# Nanobody substitutions against excinuclease ABC subunit C

A glutamate in a helix near the target's C-terminus meets three side chains of the starting nanobody: a phenylalanine, a tyrosine and an arginine. The target is excinuclease ABC subunit C from Bacteroidota, or possibly one domain of it.

Target sequence: MFVAYIIRSQVDKSYYIGHSSDIHKRLEYHNLGLSKYTSKKIPWELVYIEIFQNKKEANHRELFLKKQRNRSFYTRLISTDSNQIHLIEREEF

Starting nanobody: EVQLVESGGGVVQPGRSLRLSCAASGFRLFFYYMHWVRQAPGKGLEWIGNILAPRFINYNPSLKSLVTISRDDSTNTLYLQMNSLRAEDTAIYYCARGGIGKIFTPGDTSGLASWGKGTLVTVSS

This is the structural model for those sequences.
């Protein structure tokens, strides 16, 4: 299982888009300051998830989301039914 | 369904310590800002602090010497430790989850989406 995700910086409210096979560890990694691209704007909050069965699909979705380069697009997307963030809330996700 | 249940309130003597718990179900605390808020009799809401991760905890400056926020991700439980309690600390204490995608501003309770029912703490000699 793989996810495409969006996190939002609590420093400047900017968005970062990625994909992962383990979103719990990935979010922890960002907030420990271990990523060059996100370390200056910690902490980050997870705000969006889409779940895919394979890495190719998750990566393809990540690239699509990055190409939008539009804050209003991401803000609206977070509130849509495409956001599957509720599915990772189960303890065994 | 998101649920938050506070516990640990009661009557305590001035100068004593008390630890409140907030048991969460229907979501994982790990992913969210979690907040403590209190309301003294006849007063408005007072933000106590929040936690996003063990190293990212914010406190109301007027309360930071009296309180400690922590959480246990394995039991999905949020904690508020209060020390050297005074009569003015008598209040209903609430835990609350920050809204998904809401902008957090320290001291602002308007962005809190899900609230517990509260637990009453009475500090009385």
């Amino acid at each position: 299982m793989f996810v495409a995700y969006i996190i939002r910086s609590q420093v400047d409210k900017s968005y970062y888009i990625g994909h992962s096979s383990d979103i719990h560890k990935r979010l922890e990694y960002h907030n420990l300051g271990l990523s060059k691209y996100t370390s200056k704007k910690i902490p980050w909050e997870l705000v969006y998830i889409e779940i895919f069965q394979n890495k190719k699909e998750a990566n393809h979705r990540e690239l699509f989301l990055k190409k939008q380069r539009n804050r209003s697009f991401y803000t609206r997307l977070i509130s849509t039914d495409s956001n599957q963030i509720h599915l990772i809330e189960r303890e065994e996700f | 369904e998101v649920q938050l249940v506070e516990s640990g309130g009661g009557v305590v003597q001035p100068g004593r310590s008390l630890r409140l718990s907030c048991a969460a179900s229907g979501f994982r605390l790990f992913f969210y800002y979690m907040h403590w808020v209190r309301q003294a009799p006849g007063k408005g809401l007072e933000w106590i602090g929040n936690i996003l991760a063990p190293r990212f905890i914010n406190y109301n400056p007027s309360l930071k010497s009296l309180v400690t926020i922590s959480r246990d991700d394995s039991t999905n439980t949020l904690y508020l430790q209060m020390n050297s309690l005074r009569a003015e600390d008598t209040a209903i204490y609430y835990c609350a989850r920050g809204g998904i995608g809401k902008i957090f501003t320290p001291g602002d309770t308007s962005g809190l989406a899900s609230w517990g029912k509260g637990t009453l703490v009475t500090v009385s000699s």

Numbering runs sequentially along each chain and does not follow an antibody scheme. The glutamate is target E89. The site also includes a largely hydrophobic patch (H24, L27, L46, I88), a loop (I42, P43) and a polar region (R8, Q10, K13, E45).

All structures are predicted, and the binding outcomes are computed from them, not measured. Each trial modifies the baseline, meaning the best design so far, and is compared with it.

## Trial 1: F56R

F56R in CDR2 underperforms in silico and is dropped. Binder F56 lies against target I42 and P43, whereas the variant has no reliable placement. A flat ring suits these nonpolar loop residues, and a flexible, charged arginine probably covers them less well.

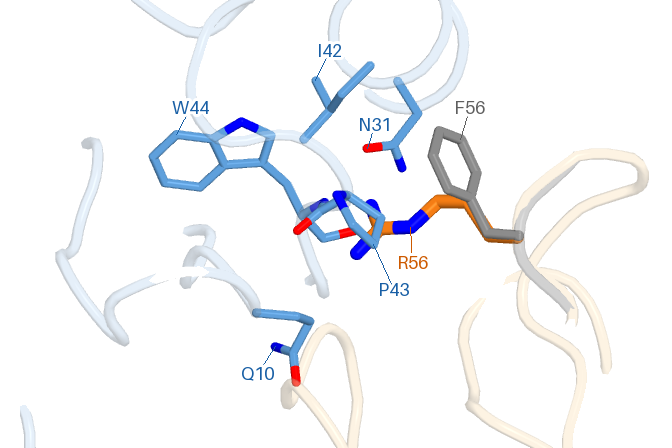
F56R is overlaid on the baseline pose near target I42 and P43, with the old side chain gray, the new one orange and target residues blue. Throughout, dashed lines are the polar contacts of just the one model drawn; the description keeps to bonds found in a majority of the models.

## Trial 2: P54R, R55N, I103G, F104A

With P54R and R55N in CDR2 and I103G and F104A in CDR3, predicted binding is weaker, so the baseline stays. Beforehand, binder I103 rests on target K13 and binder R55 grazes target L32, while P54 and F104 have no consistent partner. The variant's pose is uncertain. Lost packing or altered loop shape could be responsible, but no single substitution can be blamed.

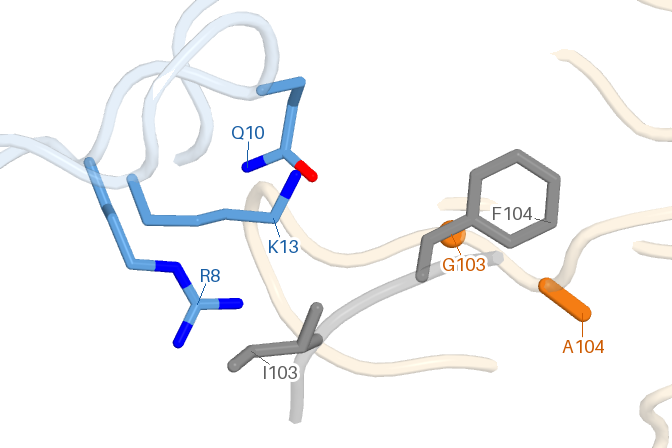
I103G and F104A are overlaid on the baseline pose beside target R8, Q10 and K13.

## Trial 3: F30S

The calculation disfavors F30S in CDR1, and it is not kept. Binder F30 leans on target H24 and E28, a turn apart on one helix. The variant cannot be placed with confidence, but serine is presumably too small and polar to cover that helical face.

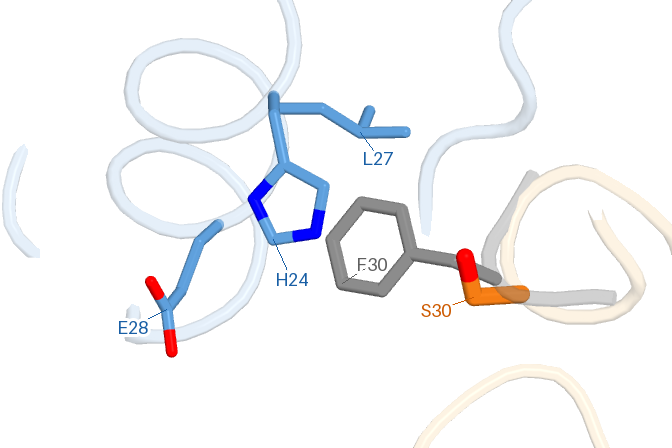
F30S is shown on the baseline pose with target H24, L27 and E28.

## Trial 4: F30L, Y33R, R97E, G101A

Combining F30L, Y33R, R97E and G101A weakens the modelled interaction, and the set is discarded. All four original residues touch the target: F30 at H24 and E28, Y33 at Q10, R97 through a salt bridge to E89, and G101 through a backbone hydrogen bond to R8. No dependable pose emerges afterwards. R97E would put like charges together, a plausible cost that this trial does not isolate.

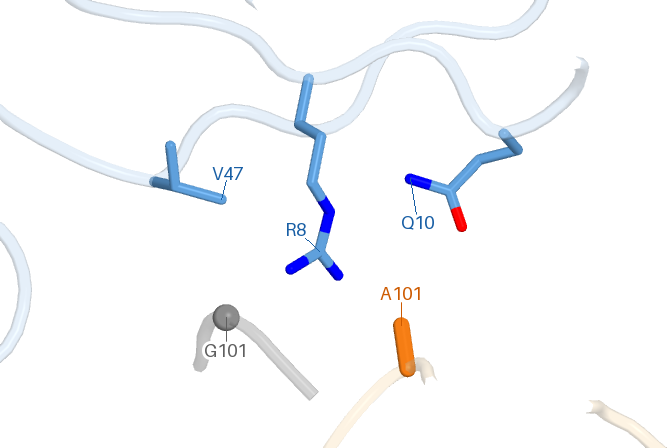
G101A is superimposed on the baseline pose near target R8, Q10 and V47.

## Trial 5: Y33F

Predicted binding is weaker with Y33F in CDR1, so tyrosine stays. Binder Y33 sits against target Q10, and the variant's contacts are uncertain. Only the hydroxyl is removed, which suggests that a group able to hydrogen bond is useful beside the glutamine's amide.

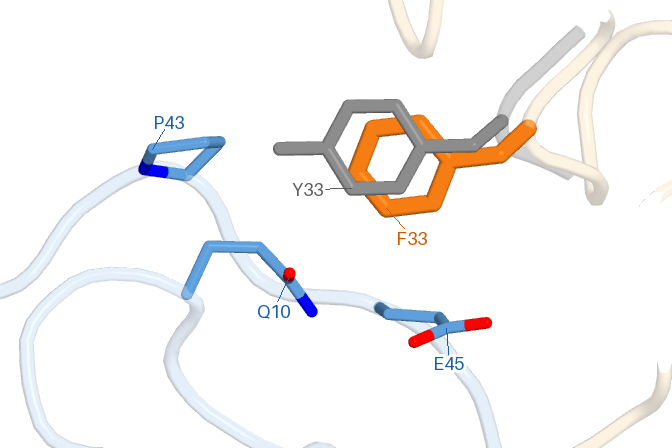
Y33F appears with target Q10, P43 and E45.

## Trial 6: F27R, Y32R, F56T, G101R

The variant carrying F27R, Y32R, F56T and G101R underperforms in silico and is set aside. In the baseline, binder F27 and Y32 press against target E89, with Y32 also hydrogen bonding to it. Binder F56 covers the target's I42 and P43, and the G101 backbone bonds to target R8.

The variant finds no convincing pose. Arginines might seem suited to E89, but this set also removes three rings and adds positive charge near target R8, and the effects cannot be separated.

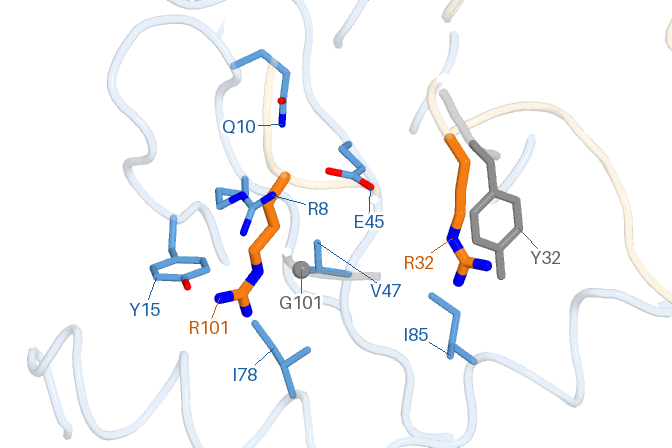
G101R and Y32R are laid onto the baseline pose, with target residues including R8, E45, V47 and I85.

## Trial 7: R28K, Y32F, I103G, T109I

The variant carrying R28K, Y32F, I103G and T109I outperforms the baseline in silico and replaces it. Binder R28 only brushes target H24, I88 and E89, whereas K28 hydrogen bonds to the backbone of target F93. Binder F32 gives up the tyrosine's hydrogen bond and packing with target E89, touching it and I88 only lightly. G103 trades packing on target K13 for glancing contact with R8, Q10 and E45. Binder position 109 has no stable contact before or after.

Unchanged residues also adjust: binder R97 and I100 now pack against target E89, and the G101 backbone gains a hydrogen bond to target E45. CDR3 may be seating more closely, although this trial cannot assign the gain to one substitution.

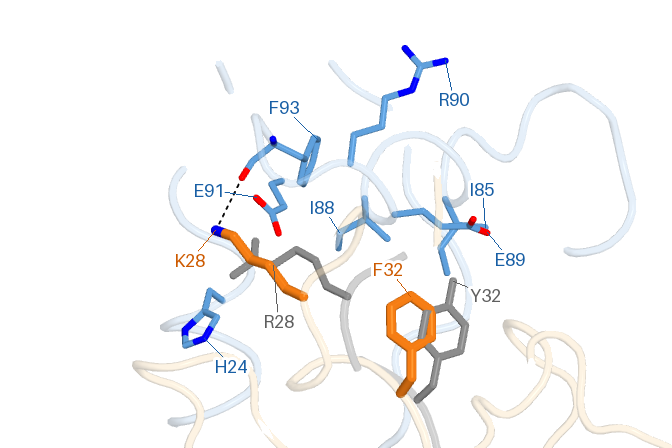
R28K and Y32F are shown with target residues including H24, I88, E89 and F93.

## Trial 8: L52G

L52G in CDR2 makes predicted binding much weaker and is rejected. Binder L52 rests on target P43, and without it the nanobody has no trustworthy placement. Glycine offers no side chain to cover the proline ring and may also loosen CDR2.

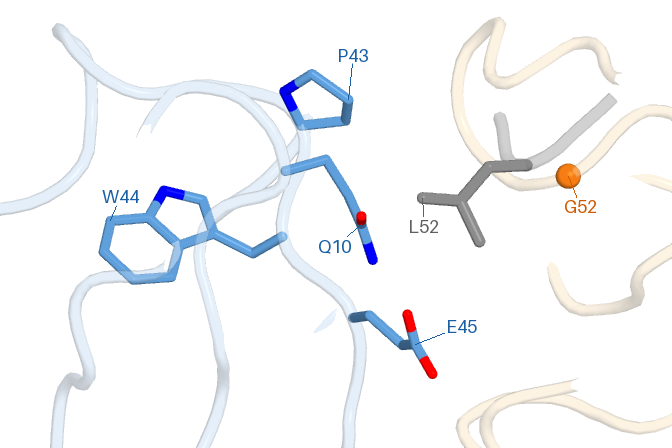
L52G is drawn beside target Q10, P43, W44 and E45.

## Trial 9: F31V

F31V in CDR1 is strongly disfavored by the calculation, and the baseline holds. Binder F31 reaches target I23, H24, L27, L46 and I88, where two helices and a strand meet. The variant's pose is unresolved. Valine is also hydrophobic, so the likely problem is that its short, branched side chain cannot span this patch.

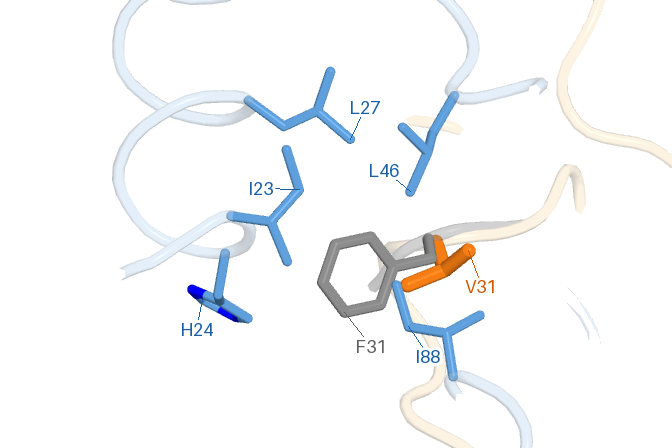
F31V is placed on the baseline pose among target I23, H24, L27, L46 and I88.

## Trial 10: F27D

With F27D in CDR1, the modelled interaction gets far weaker, so phenylalanine is retained. Binder F27 lies against target E89, and their backbones share a hydrogen bond. The variant yields no reliable contacts. Aspartate probably sacrifices the packing while bringing a repelling negative charge close to the glutamate.

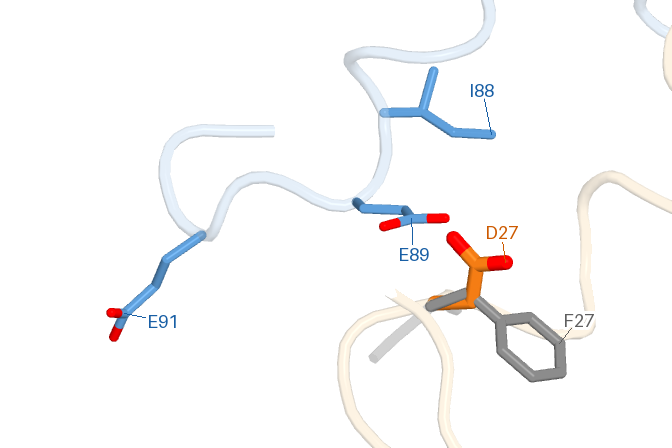
F27D is shown near target I88, E89 and E91.

## Trial 11: F32Y

F32Y, which restores the starting residue, underperforms by a wide margin in silico, and F32 stays. Binder F32 only skims target I88 and E89, yet adding the hydroxyl leaves the complex without a confident arrangement. Such light contacts do not explain so large an effect. Because tyrosine hydrogen bonds to E89 in the starting design, the preference for phenylalanine may depend on the other substitutions from trial 7.

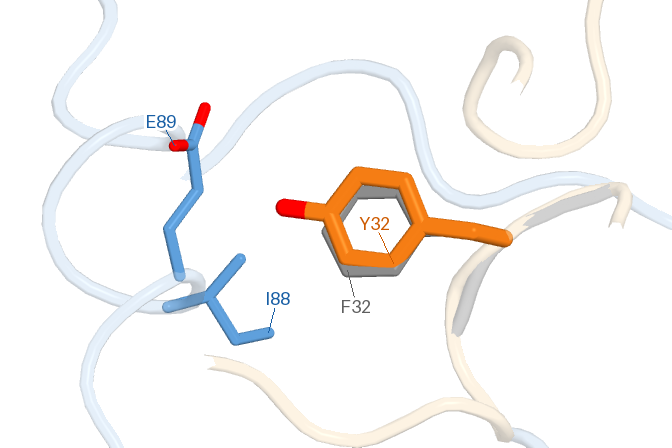
F32Y is overlaid on the baseline pose next to target I88 and E89.

## Trial 12: F56L

Predicted binding is much weaker after F56L, which is not adopted. In this baseline binder F56 contacts target P43, while the variant cannot be positioned reliably. Leucine preserves hydrophobic character, so this result and F56R together suggest that the ring's shape or reach matters against the proline.

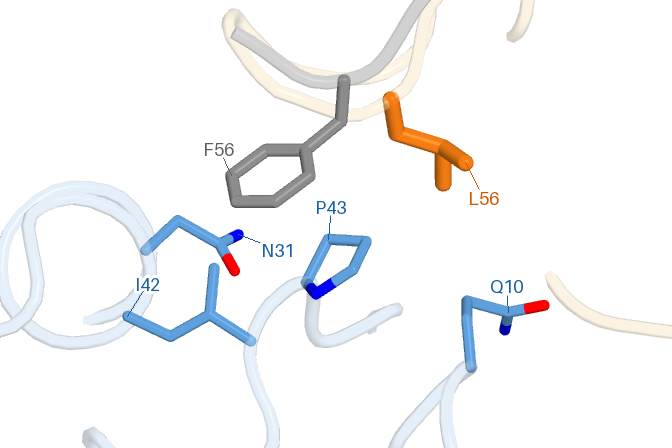
F56L appears beside target Q10, N31, I42 and P43.

## Trial 13: F31V, L52F, F56Y, R97P

Together, F31V, L52F, F56Y and R97P are heavily disfavored by the calculation, and none is kept. They alter the binder's ring in the hydrophobic patch, two residues on target P43 and the arginine paired with target E89. The new contacts are unknown. F31V alone already causes a large predicted loss, so little can be concluded about the other three.

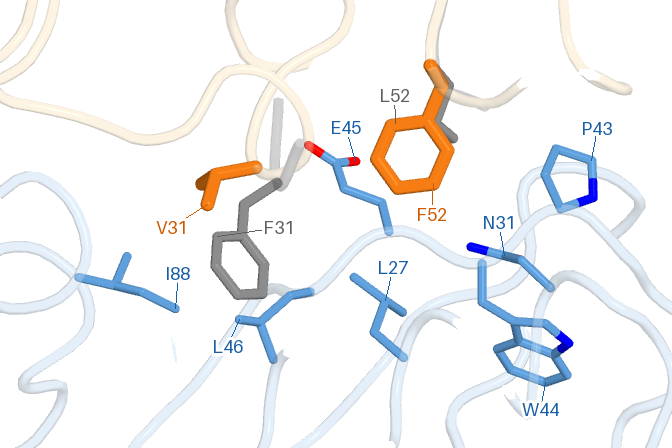
F31V and L52F are set on the baseline pose, with target residues including L27, P43, L46 and I88.

## Trial 14: G103E

G103E in CDR3 strengthens the modelled interaction and enters the baseline. Where glycine merely grazes target R8, Q10 and E45, binder E103 forms salt bridges with target R8 and K13 and lies along the K13 side chain. Charge complementarity is the likely reason, since one carboxylate engages two neighboring basic residues.

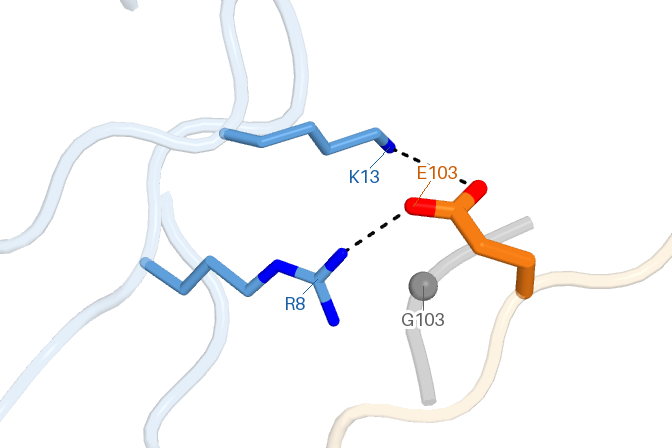
G103E is shown with target R8 and K13, with the earlier binder laid onto the variant's pose.

## Trial 15: F30L, R55L, F56I, G99R

With F30L, R55L, F56I and G99R, predicted binding is far weaker, leaving the baseline unchanged. Binder F30 covers target H24, L27 and E28, and binder F56 covers target I42 and P43. G99 just reaches target E45, while R55 has no regular partner. The variant's placement is unclear. Losing two rings fits the earlier single substitutions at positions 30 and 56, but crowding from arginine at 99 could also contribute.

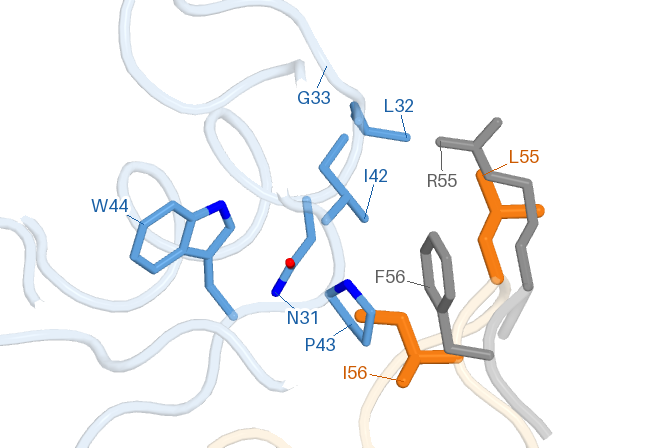
F56I and R55L are drawn with target residues including N31, L32, I42 and P43.

## Trial 16: A113D

A113D in CDR3 is strongly favored by the calculation and is carried forward. Neither alanine nor aspartate makes a lasting target contact here. Elsewhere, binder E103 stops packing against target K13 but keeps its salt bridges. The contacts do not explain the gain, though an indirect effect on CDR3 shape or overall charge is possible.

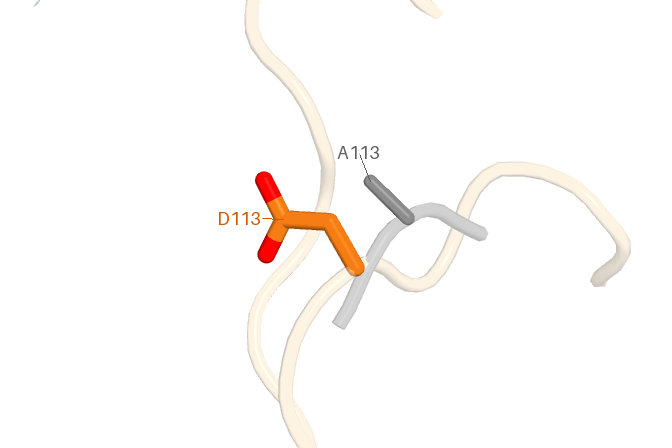
A113D is shown with no target residue close enough to draw.

## Trial 17: F27V

The modelled interaction gets weaker with F27V, and the substitution is dropped. Binder F27 rests against target E89, whereas V27 makes no consistent contact, probably because it is too short. Binder E103 regains its packing on target K13, which does not make up the difference.

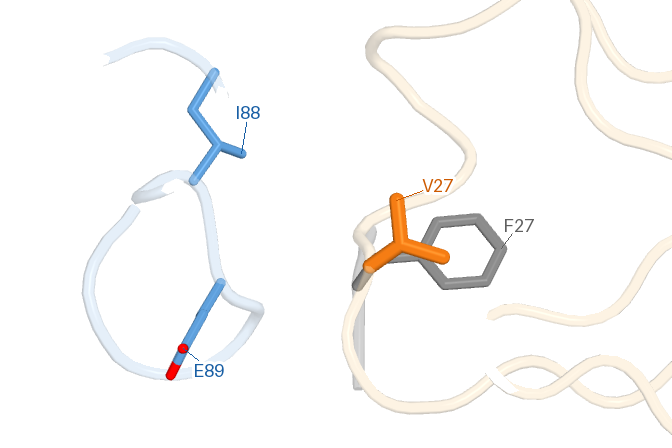
F27V is shown alongside target I88 and E89.

## The final design

The best design is the baseline established in trial 16: EVQLVESGGGVVQPGRSLRLSCAASGFKLFFFYMHWVRQAPGKGLEWIGNILAPRFINYNPSLKSLVTISRDDSTNTLYLQMNSLRAEDTAIYYCARGGIGKEFTPGDISGLDSWGKGTLVTVSS

It differs from the start by R28K, Y32F, I103E, T109I and A113D. Its predicted binding is much stronger than that of the starting nanobody, and its interface is modelled with confidence.

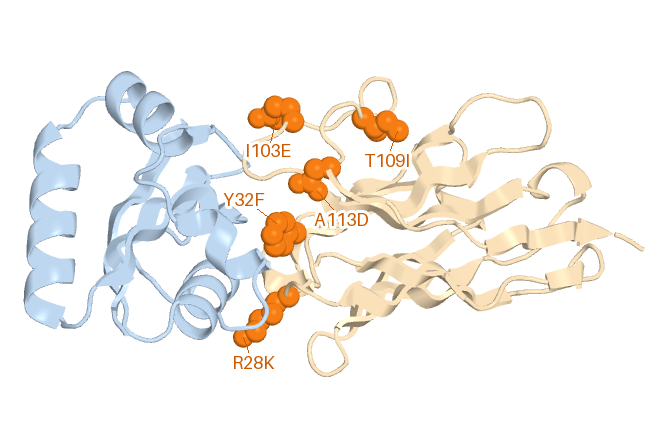
The whole final complex shows the target in pale blue, the binder in pale orange and the side chains that differ from the start as orange spheres.

## What this target wants from a binder

The predictions favor an aromatic binding face. Binder F31 covers the hydrophobic patch around target L27, L46 and I88, with F32 also against I88. F30 lies along the target helix at H24 and E28, and F56 and L52 share target P43. Binder I100 adds nonpolar contact with target V47 and I85, although it is never varied.

Around this face, the favored design matches the target's polar groups. Target E89 takes a salt bridge from binder R97 and packing from F27. Target R8 and K13 pair with a glutamate at binder position 103, target Q10 hydrogen bonds with binder Y33, and the binder's G101 backbone bonds to target R8 and E45. Aspartate at binder position 113 is strongly favored without any steady contact, while the separate contributions of K28 and I109 remain unknown.

The calculations argue against shrinking binder residues 27, 30, 31 or 52, placing an acid at 27, or exchanging the ring at 56 for leucine or arginine. Even a hydroxyl matters: in the backgrounds tested, the predictions favor tyrosine at position 33 and phenylalanine at position 32.